The starting design is a 90-residue minibinder against a bacterial DUF427 domain-containing protein.

Target sequence: MREPGPSHPITITPHPTPVRVRLGGRIVAETRRALKLCEAGYDPVLYLPREDVAADALGPNPKRTFCPYKGEAFYFDLTAGSATREAAAWSYENPFPAVARIRGHVAFYPDRVDAIEA

Starting binder sequence: GELKKKREEAKEKLKKIVDEFLEKKEKGENPSDEELFEEVEKLFDDLGLDTVPNPEALKYLEPQGPHQDFSEDSITLNFNGKTLTAKLKQ

Here is the predicted structure of the unmutated complex.
Amino acid sequence: MREPGPSHPITITPHPTPVRVRLGGRIVAETRRALKLCEAGYDPVLYLPREDVAADALGPNPKRTFCPYKGEAFYFDLTAGSATREAAAWSYENPFPAVARIRGHVAFYPDRVDAIEA
Amino acid sequence: GELKKKREEAKEKLKKIVDEFLEKKEKGENPSDEELFEEVEKLFDDLGLDTVPNPEALKYLEPQGPHQDFSEDSITLNFNGKTLTAKLKQ
């Protein structure tokens, strides 16, 4: 595991406004407690508490990725109505200590949902 | 089985290669992305794994940077919009 630092900074801050994720004519996630993760020069990512994601919208996906700074990511299919989007969401189930705050949170690919309203 | 052991060996060695690359960058050395991909390609060749195109990996996925994708039937290095995938099945 690698520690964030000046060459690869990571910050996690509360996102101050409500966040809604839409798919298939449905709100599949809605929260006022999203976390905003900023990593190096990359685009920010919103992490939503898993309890604020509709449990029936998440299906298991065998995809795994590994980040040297965050740990292993687990992936989910999203289903709402007749819409299914493969590996459209991910979670770090056992994040490394420097990013422990995102444990229990789910992030979404903007191009694999109908909208992320933040 | 043999494929499961080969998968675990490939995963561990890929993680080491990526970690060494990142350490060099943090020290102010300037290893190229091409050097990373060449080293990983050599790893896959040494393990007897076939490399394949991966159109899904051409779409950059979160998080950005050198991420290793460990699906049941493949291992992928995904970095800066480039991918290198090896099949883990016969």
């Amino acid at each position: 595991m690698r520690e964030p630092g000046p060459s690869h900074p990571i910050t996690i801050t509360p996102h101050p406004t409500p966040v809604r994720v839409r798919l298939g004519g449905r709100i599949v996630a809605e929260t006022r407690r999203a976390l905003k993760l900023c990593e190096a020069g990359y685009d920010p990512v919103l992490y939503l508490p898993r309890e604020d994601v509709a449990a029936d919208a998440l299906g298991p996906n065998p995809k795994r990725t590994f980040c040297p700074y965050k740990g292993e990511a687990f992936y989910f299919d999203l289903t709402a109505g007749s819409a299914t989007r493969e590996a459209a969401a991910w979670s770090y189930e056992n994040p490394f200590p420097a990013v422990a705050r995102i444990r229990g949170h789910v992030a979404f690919y903007p191009d694999r949902v109908d909208a992320i309203e933040a | 089985g043999e494929l499961k052991k080969k998968r675990e060996e490939a995963k561990e060695k890929l993680k080491k290669i990526v970690d060494e690359f990142l350490e060099k960058k943090e020290k102010g050395e300037n290893p190229s992305d091409e050097e990373l991909f060449e080293e990983v390609e050599k790893l896959f060749d040494d393990l007897g794994l076939d490399t394949v195109p991966n159109p899904e990996a051409l779409k950059y996925l979160e998080p950005q940077g050198p991420h290793q994708d460990f699906s049941e039937d493949s291992i992928t290095l995904n970095f800066n919009g480039k991918t290198l995938t090896a099949k883990l099945k016969q």

All structures and outcomes described here are predictions from a model, and none has been checked by experiment.

The binder's first helix lies against the target, with Asp19 and Glu26 forming salt bridges to target Arg2, Leu22 resting against target Arg2 and Pro68, and Lys15 against target Phe66. Its first strand pairs with a target strand through backbone hydrogen bonds, from Gln68 to target Phe66 and from Phe70 to target Arg64. In the loop before that strand, binder Glu62 lies near target Glu39 and Tyr109, and binder Gln64 meets target Tyr42. Glu56, in the binder's third helix, forms a salt bridge with target Arg112.

## Trial 1: D19Q

With D19Q, in the first helix, computed binding goes down. Binder Asp19 holds target Arg2 through a salt bridge and a hydrogen bond involving the backbone, whereas the glutamine variant cannot be placed reliably on the target. Glutamine is polar but neutral, so the lost charge is a likely cause. The starting design is kept.

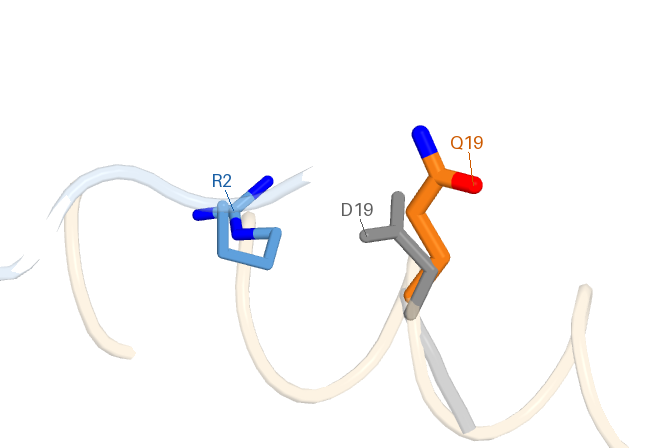
D19Q beside target Arg2, with the old side chain in gray, the new one in orange and the target in blue. The close-ups each come from a single predicted structure, whose polar contacts are dashed; only those that persist from model to model count as bonds in the text.

## Trial 2: K15W

K15W, one turn earlier in the helix, is predicted to destabilize the complex. Binder Lys15 leans on target Phe66, presumably through the hydrocarbon part of its side chain. A rigid tryptophan may be too bulky there, although the modelled complex is too uncertain to show this. Lys15 stays.

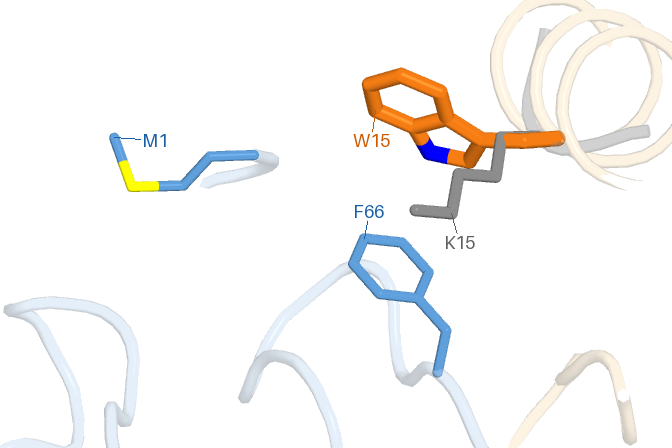
K15W with target Met1 and Phe66.

## Trial 3: Q68M

The strand substitution Q68M is predicted to be helpful. Binder Met68 keeps the backbone hydrogen bond to target Phe66 and adds packing against target Phe66 and Pro68. A flexible, nonpolar side chain probably suits these rings better than a polar amide does. This variant becomes the best design so far.

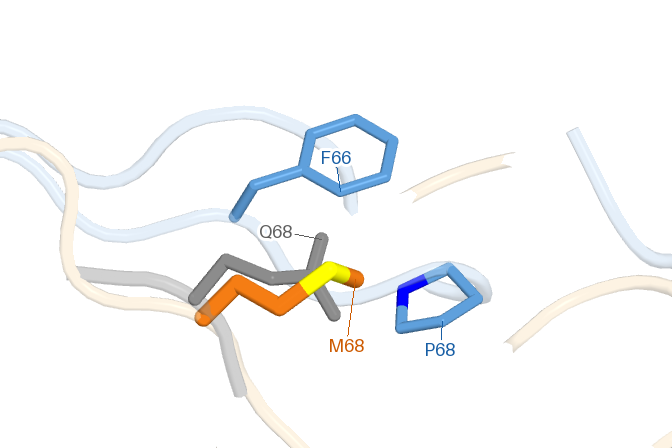
Q68M with target Phe66 and Pro68.

## Trial 4: L22Y/E26D

L22Y/E26D, in the first helix, makes the modelled interaction much weaker. In the best design so far, Leu22 nestles among target Arg2, Pro68 and Tyr69, while Glu26 has a salt bridge to that arginine and a hydrogen bond to that tyrosine. The variant has no dependable placement. Tyrosine may crowd the site and the shorter aspartate may not reach its partners, but this trial cannot separate the two. Neither is kept.

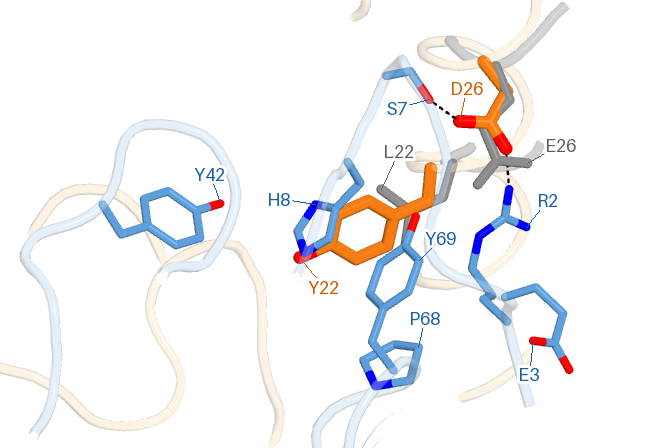
L22Y/E26D among target residues including Arg2, Pro68 and Tyr69.

## Trial 5: D19K/L58H

The D19K/L58H variant is predicted to bind worse, and how it sits is unclear. Lysine puts a positive charge where binder Asp19 pairs with target Arg2, while binder Leu58, in the third helix, has no consistent target contact to lose. Losing the salt bridge would fit trial 1, though L58H may also contribute. Both are dropped.

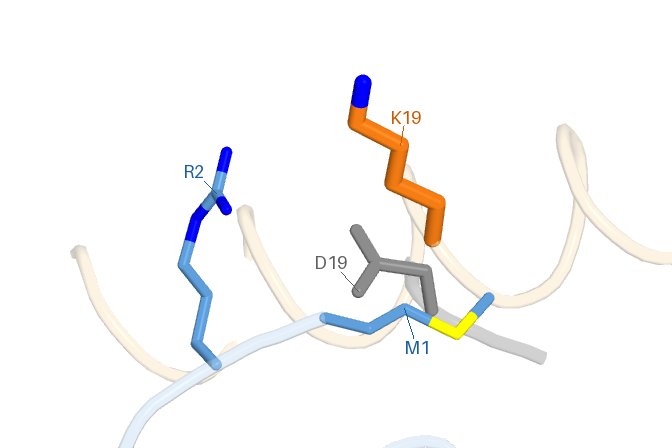
D19K with target Met1 and Arg2.

## Trial 6: K15Y/L22E

Computed binding goes down with K15Y/L22E. Binder Tyr15 still lies against target Phe66. Binder Glu22 stays against target Arg2 and Tyr69 and gains a hydrogen bond to the latter, but loses leucine's contact with target Pro68. Elsewhere, binder Tyr60 meets target Lys63 and Ala87, and binder Lys59 approaches the similarly charged target Arg112. Lost nonpolar contact and new repulsion could both matter, and the pair is set aside.

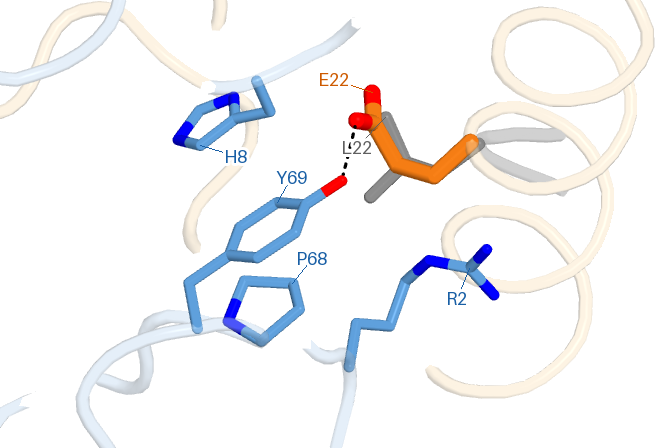
L22E with target Arg2, His8, Pro68 and Tyr69.

## Trial 7: L22Y

L22Y alone is predicted to be harmful. The model finds no convincing arrangement to replace the fit of binder Leu22 against target Arg2, Pro68 and Tyr69, a spot that seems to suit a compact aliphatic side chain. The loss is smaller than in trial 4, suggesting that E26D adds harm there. Leu22 remains.

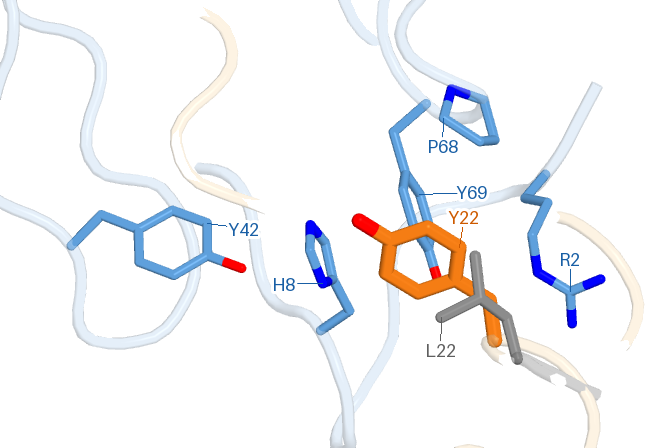
L22Y with target Arg2, His8, Tyr42, Pro68 and Tyr69.

## Trial 8: L61S/P66V

L61S/P66V, in the loop and the first strand respectively, is predicted to stabilize the complex. Both original residues only graze the target. Binder Ser61 now hydrogen-bonds to target Asp111, and binder Val66 sits against target Pro68. Between them, binder Pro63 gains contact with target Tyr109, and binder Gln64 meets target Asp43 and bonds to its backbone. The whole loop may be settling more closely, though neither substitution can be credited alone. Both join Q68M in the best design so far.

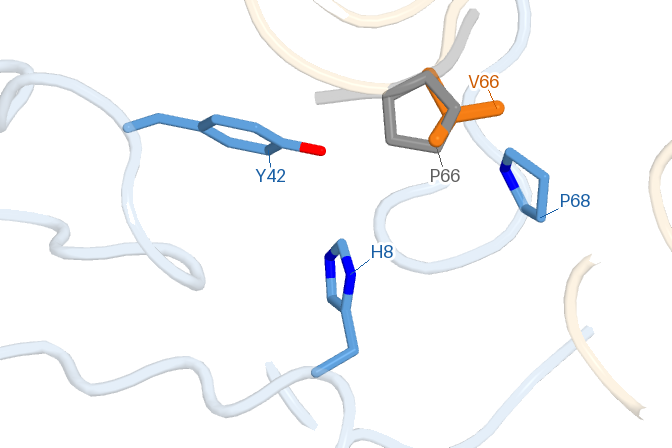
P66V with target His8, Tyr42 and Pro68.

## Trial 9: E26N/G65M

With E26N/G65M, computed binding goes down sharply. Asparagine removes the charge that binder Glu26 offers target Arg2, and methionine adds bulk at binder Gly65, a loop residue that just brushes target Tyr42. Either could be responsible, and there is no trustworthy structure to inspect. The pair is discarded.

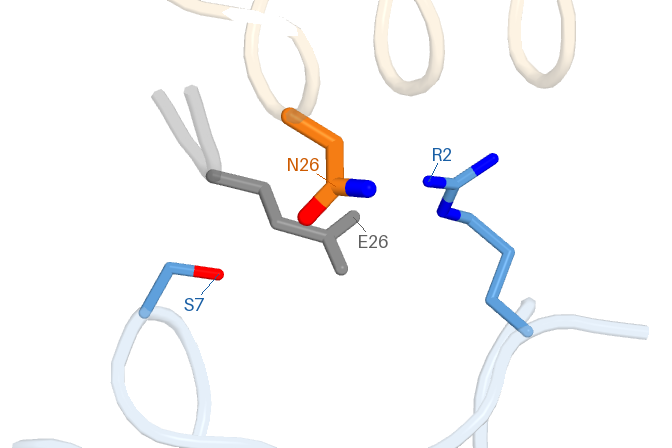
E26N with target Arg2 and Ser7.

## Trial 10: V18I/D19Y

V18I/D19Y, in the first helix, is predicted to bind far worse. Binder Ile18, like the valine, hardly reaches target Pro68. Binder Tyr19 spreads over target Met1, Arg2, Phe66 and Pro68, but gives up the salt bridge and hydrogen bond to the arginine. Although V18I is not tested separately, the result agrees with the other substitutions at position 19 and suggests that wider contact cannot replace the charge pair. Neither is carried forward.

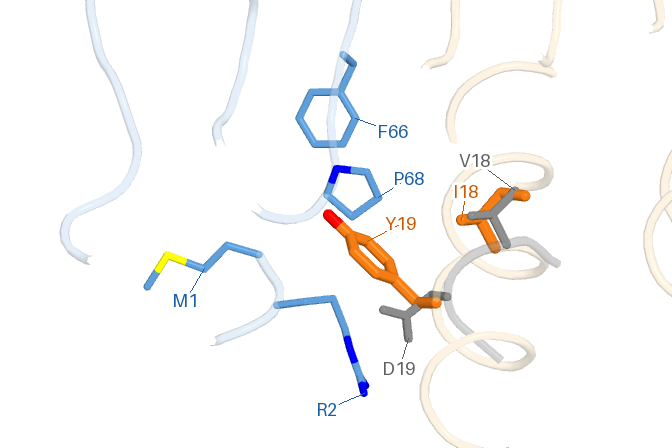
V18I/D19Y with target Met1, Arg2, Phe66 and Pro68.

## Trial 11: Q64N

The modelled interaction gets weaker with the loop substitution Q64N. Binder Gln64 touches target Tyr42 and Asp43 and hydrogen-bonds to the aspartate, including its backbone. Asparagine keeps only the tyrosine contact, probably because it is one methylene too short. New backbone hydrogen bonds from binder Tyr60 to target Lys63 and Tyr109, and from binder Ser61 to target Tyr109, apparently do not compensate. Gln64 is retained.

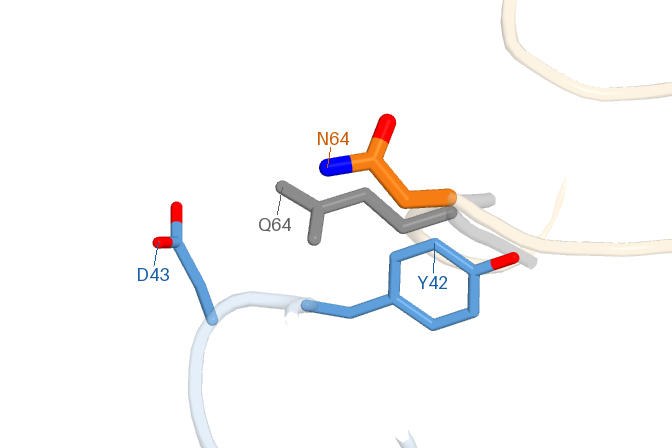
Q64N with target Tyr42 and Asp43.

## Trial 12: E26W

E26W is predicted to destabilize the complex severely. It removes the salt bridge between binder Glu26 and target Arg2 and leaves the binder's position unresolved. Together with the aspartate and asparagine variants, this suggests that the site needs both negative charge and reach, although tryptophan's bulk may add to the cost. Glu26 stays.

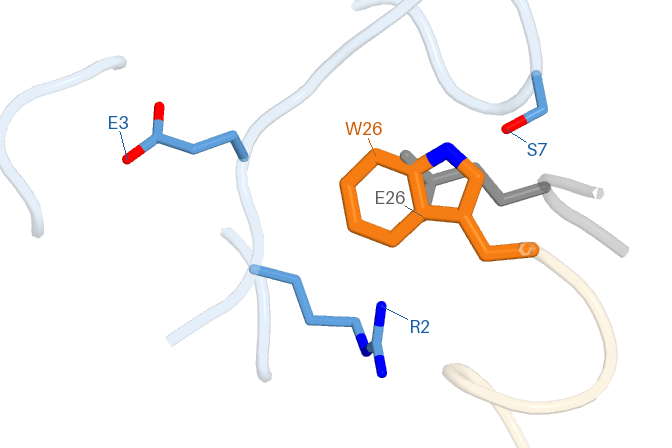
E26W with target Arg2, Glu3 and Ser7.

## Trial 13: L22Y/N80M

L22Y/N80M is predicted to be very harmful. Binder Tyr22 touches target Arg2 and Tyr69 but, like glutamate in trial 6, misses target Pro68. In a later binder loop, Met80 stays against target Tyr42 without the hydrogen bond that Asn80 makes. Each loss plausibly contributes, and the best design so far is unchanged.

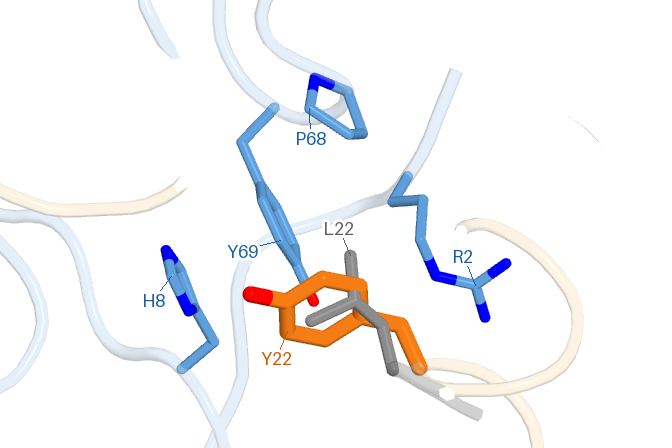
L22Y with target Arg2, His8, Pro68 and Tyr69.

## Trial 14: M68F

M68F sends computed binding down. Binder Phe68 has the same backbone hydrogen bond to target Phe66 as methionine and also lies against target Phe66 and Pro68, so the contacts do not explain the result. Methionine's flexibility may simply allow a closer fit, and it is kept.

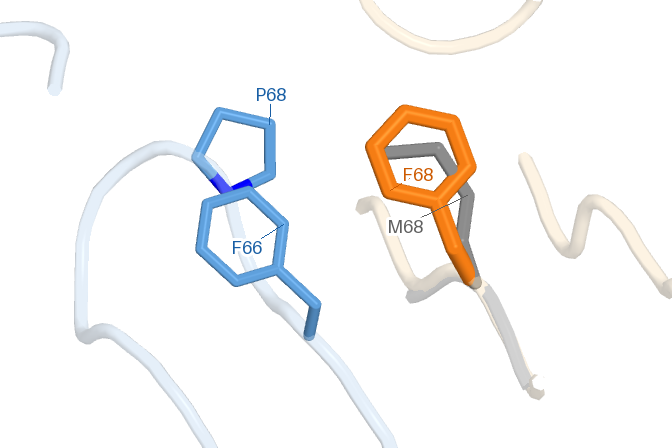
M68F with target Phe66 and Pro68.

## Trial 15: F70Q/N80M

A binder carrying F70Q/N80M is predicted to bind worse. Binder Phe70 by now only skims target Arg64 and Phe66; Gln70 contacts both and makes a backbone hydrogen bond with the arginine. Binder Glu56 also gains salt bridges to target Lys63 and Arg112. Against these gains, binder Met80 again lacks the hydrogen bond to target Tyr42. That loss may outweigh them, but N80M is never tested alone. Both substitutions are dropped.

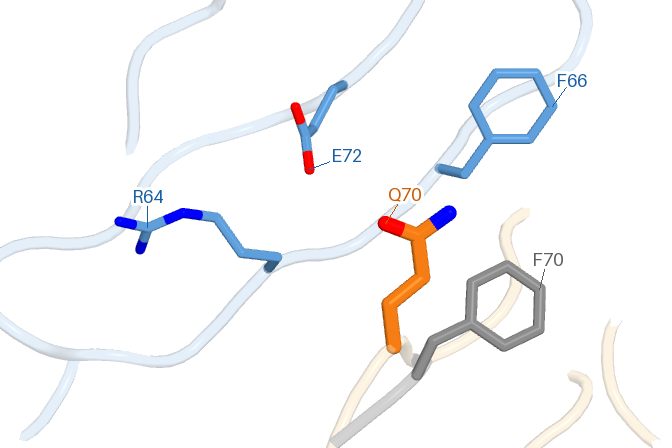
F70Q with target Arg64, Phe66 and Glu72.

## Trial 16: G65N

With G65N, the modelled interaction gets much weaker. Binder Asn65 makes fuller contact with target Tyr42 than glycine does, and binder Asp69 gains a salt bridge to target Lys63, but binder Gln64 loses its packing against target Asp43. Glycine may permit a backbone shape or close approach that a side chain disturbs, which would also fit trial 9. Gly65 remains.

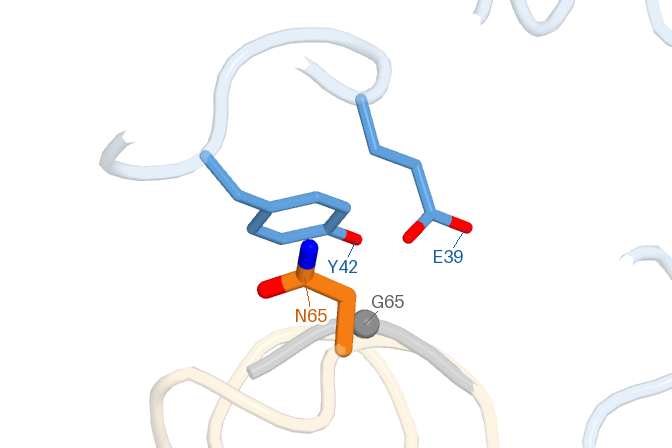
G65N with target Glu39 and Tyr42.

## Trial 17: E62P

With the loop substitution E62P, computed binding goes up. In the best design so far, Glu62 has only glancing contact with target Lys63 and Tyr109, and proline makes no lasting contact of its own. The gains appear elsewhere: binder Glu56 forms salt bridges with target Lys63 and Arg112, and binder Tyr60 rests against target Asp111. Proline may hold the loop in a favorable shape, and removing a negative charge near acidic target residues could also help. E62P is carried forward.

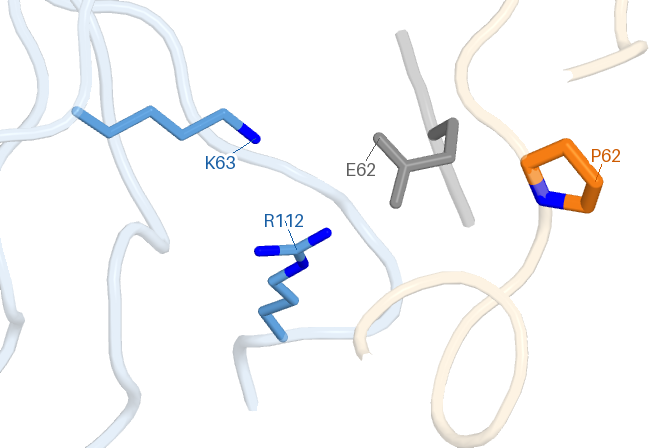
E62P with target Lys63 and Arg112.

## The final design and what the target wants

The best design overall carries L61S/E62P/P66V/Q68M. It is predicted to bind far better than the starting design, and its interface is modelled with confidence.

Final binder sequence: GELKKKREEAKEKLKKIVDEFLEKKEKGENPSDEELFEEVEKLFDDLGLDTVPNPEALKYSPPQGVHMDFSEDSITLNFNGKTLTAKLKQ

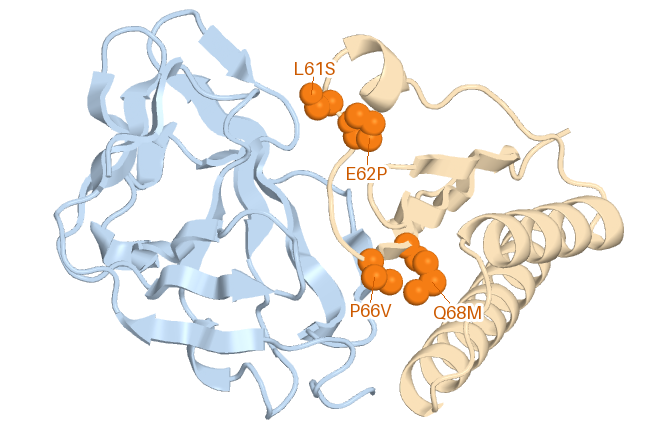
The whole final complex, with the target in pale blue, the binder in pale orange and the side chains that differ from the start as orange spheres.

On the binder's first helix, the predictions favor acidic residues around target Arg2: aspartate at 19 and the longer glutamate at 26. Between them they favor leucine at 22, which reaches target Pro68 where tyrosine and glutamate do not. Binder Lys15 is preferred to the aromatic replacements tried beside target Phe66.

Along the binder's strand, they favor backbone pairing with target Phe66 and moderately sized nonpolar side chains over target Phe66 and Pro68. Methionine at binder position 68 does better than either glutamine or phenylalanine, while the support for Val66 is shared with Ser61.

In the binder's loops, the favored design has hydrogen bonds from Ser61 to target Asp111, Gln64 to target Asp43 and Asn80 to target Tyr42. Binder Pro62 and Gly65 seem to matter through loop shape, and the proline comes with salt bridges from binder Glu56 to target Lys63 and Arg112.

The predictions argue against removing the acids that face target Arg2, shortening binder Gln64, giving position 65 a side chain, or placing large aromatics at binder positions 15, 19, 22, 26 and 68. Added contact tends not to raise computed binding when it comes at the expense of an existing salt bridge or hydrogen bond.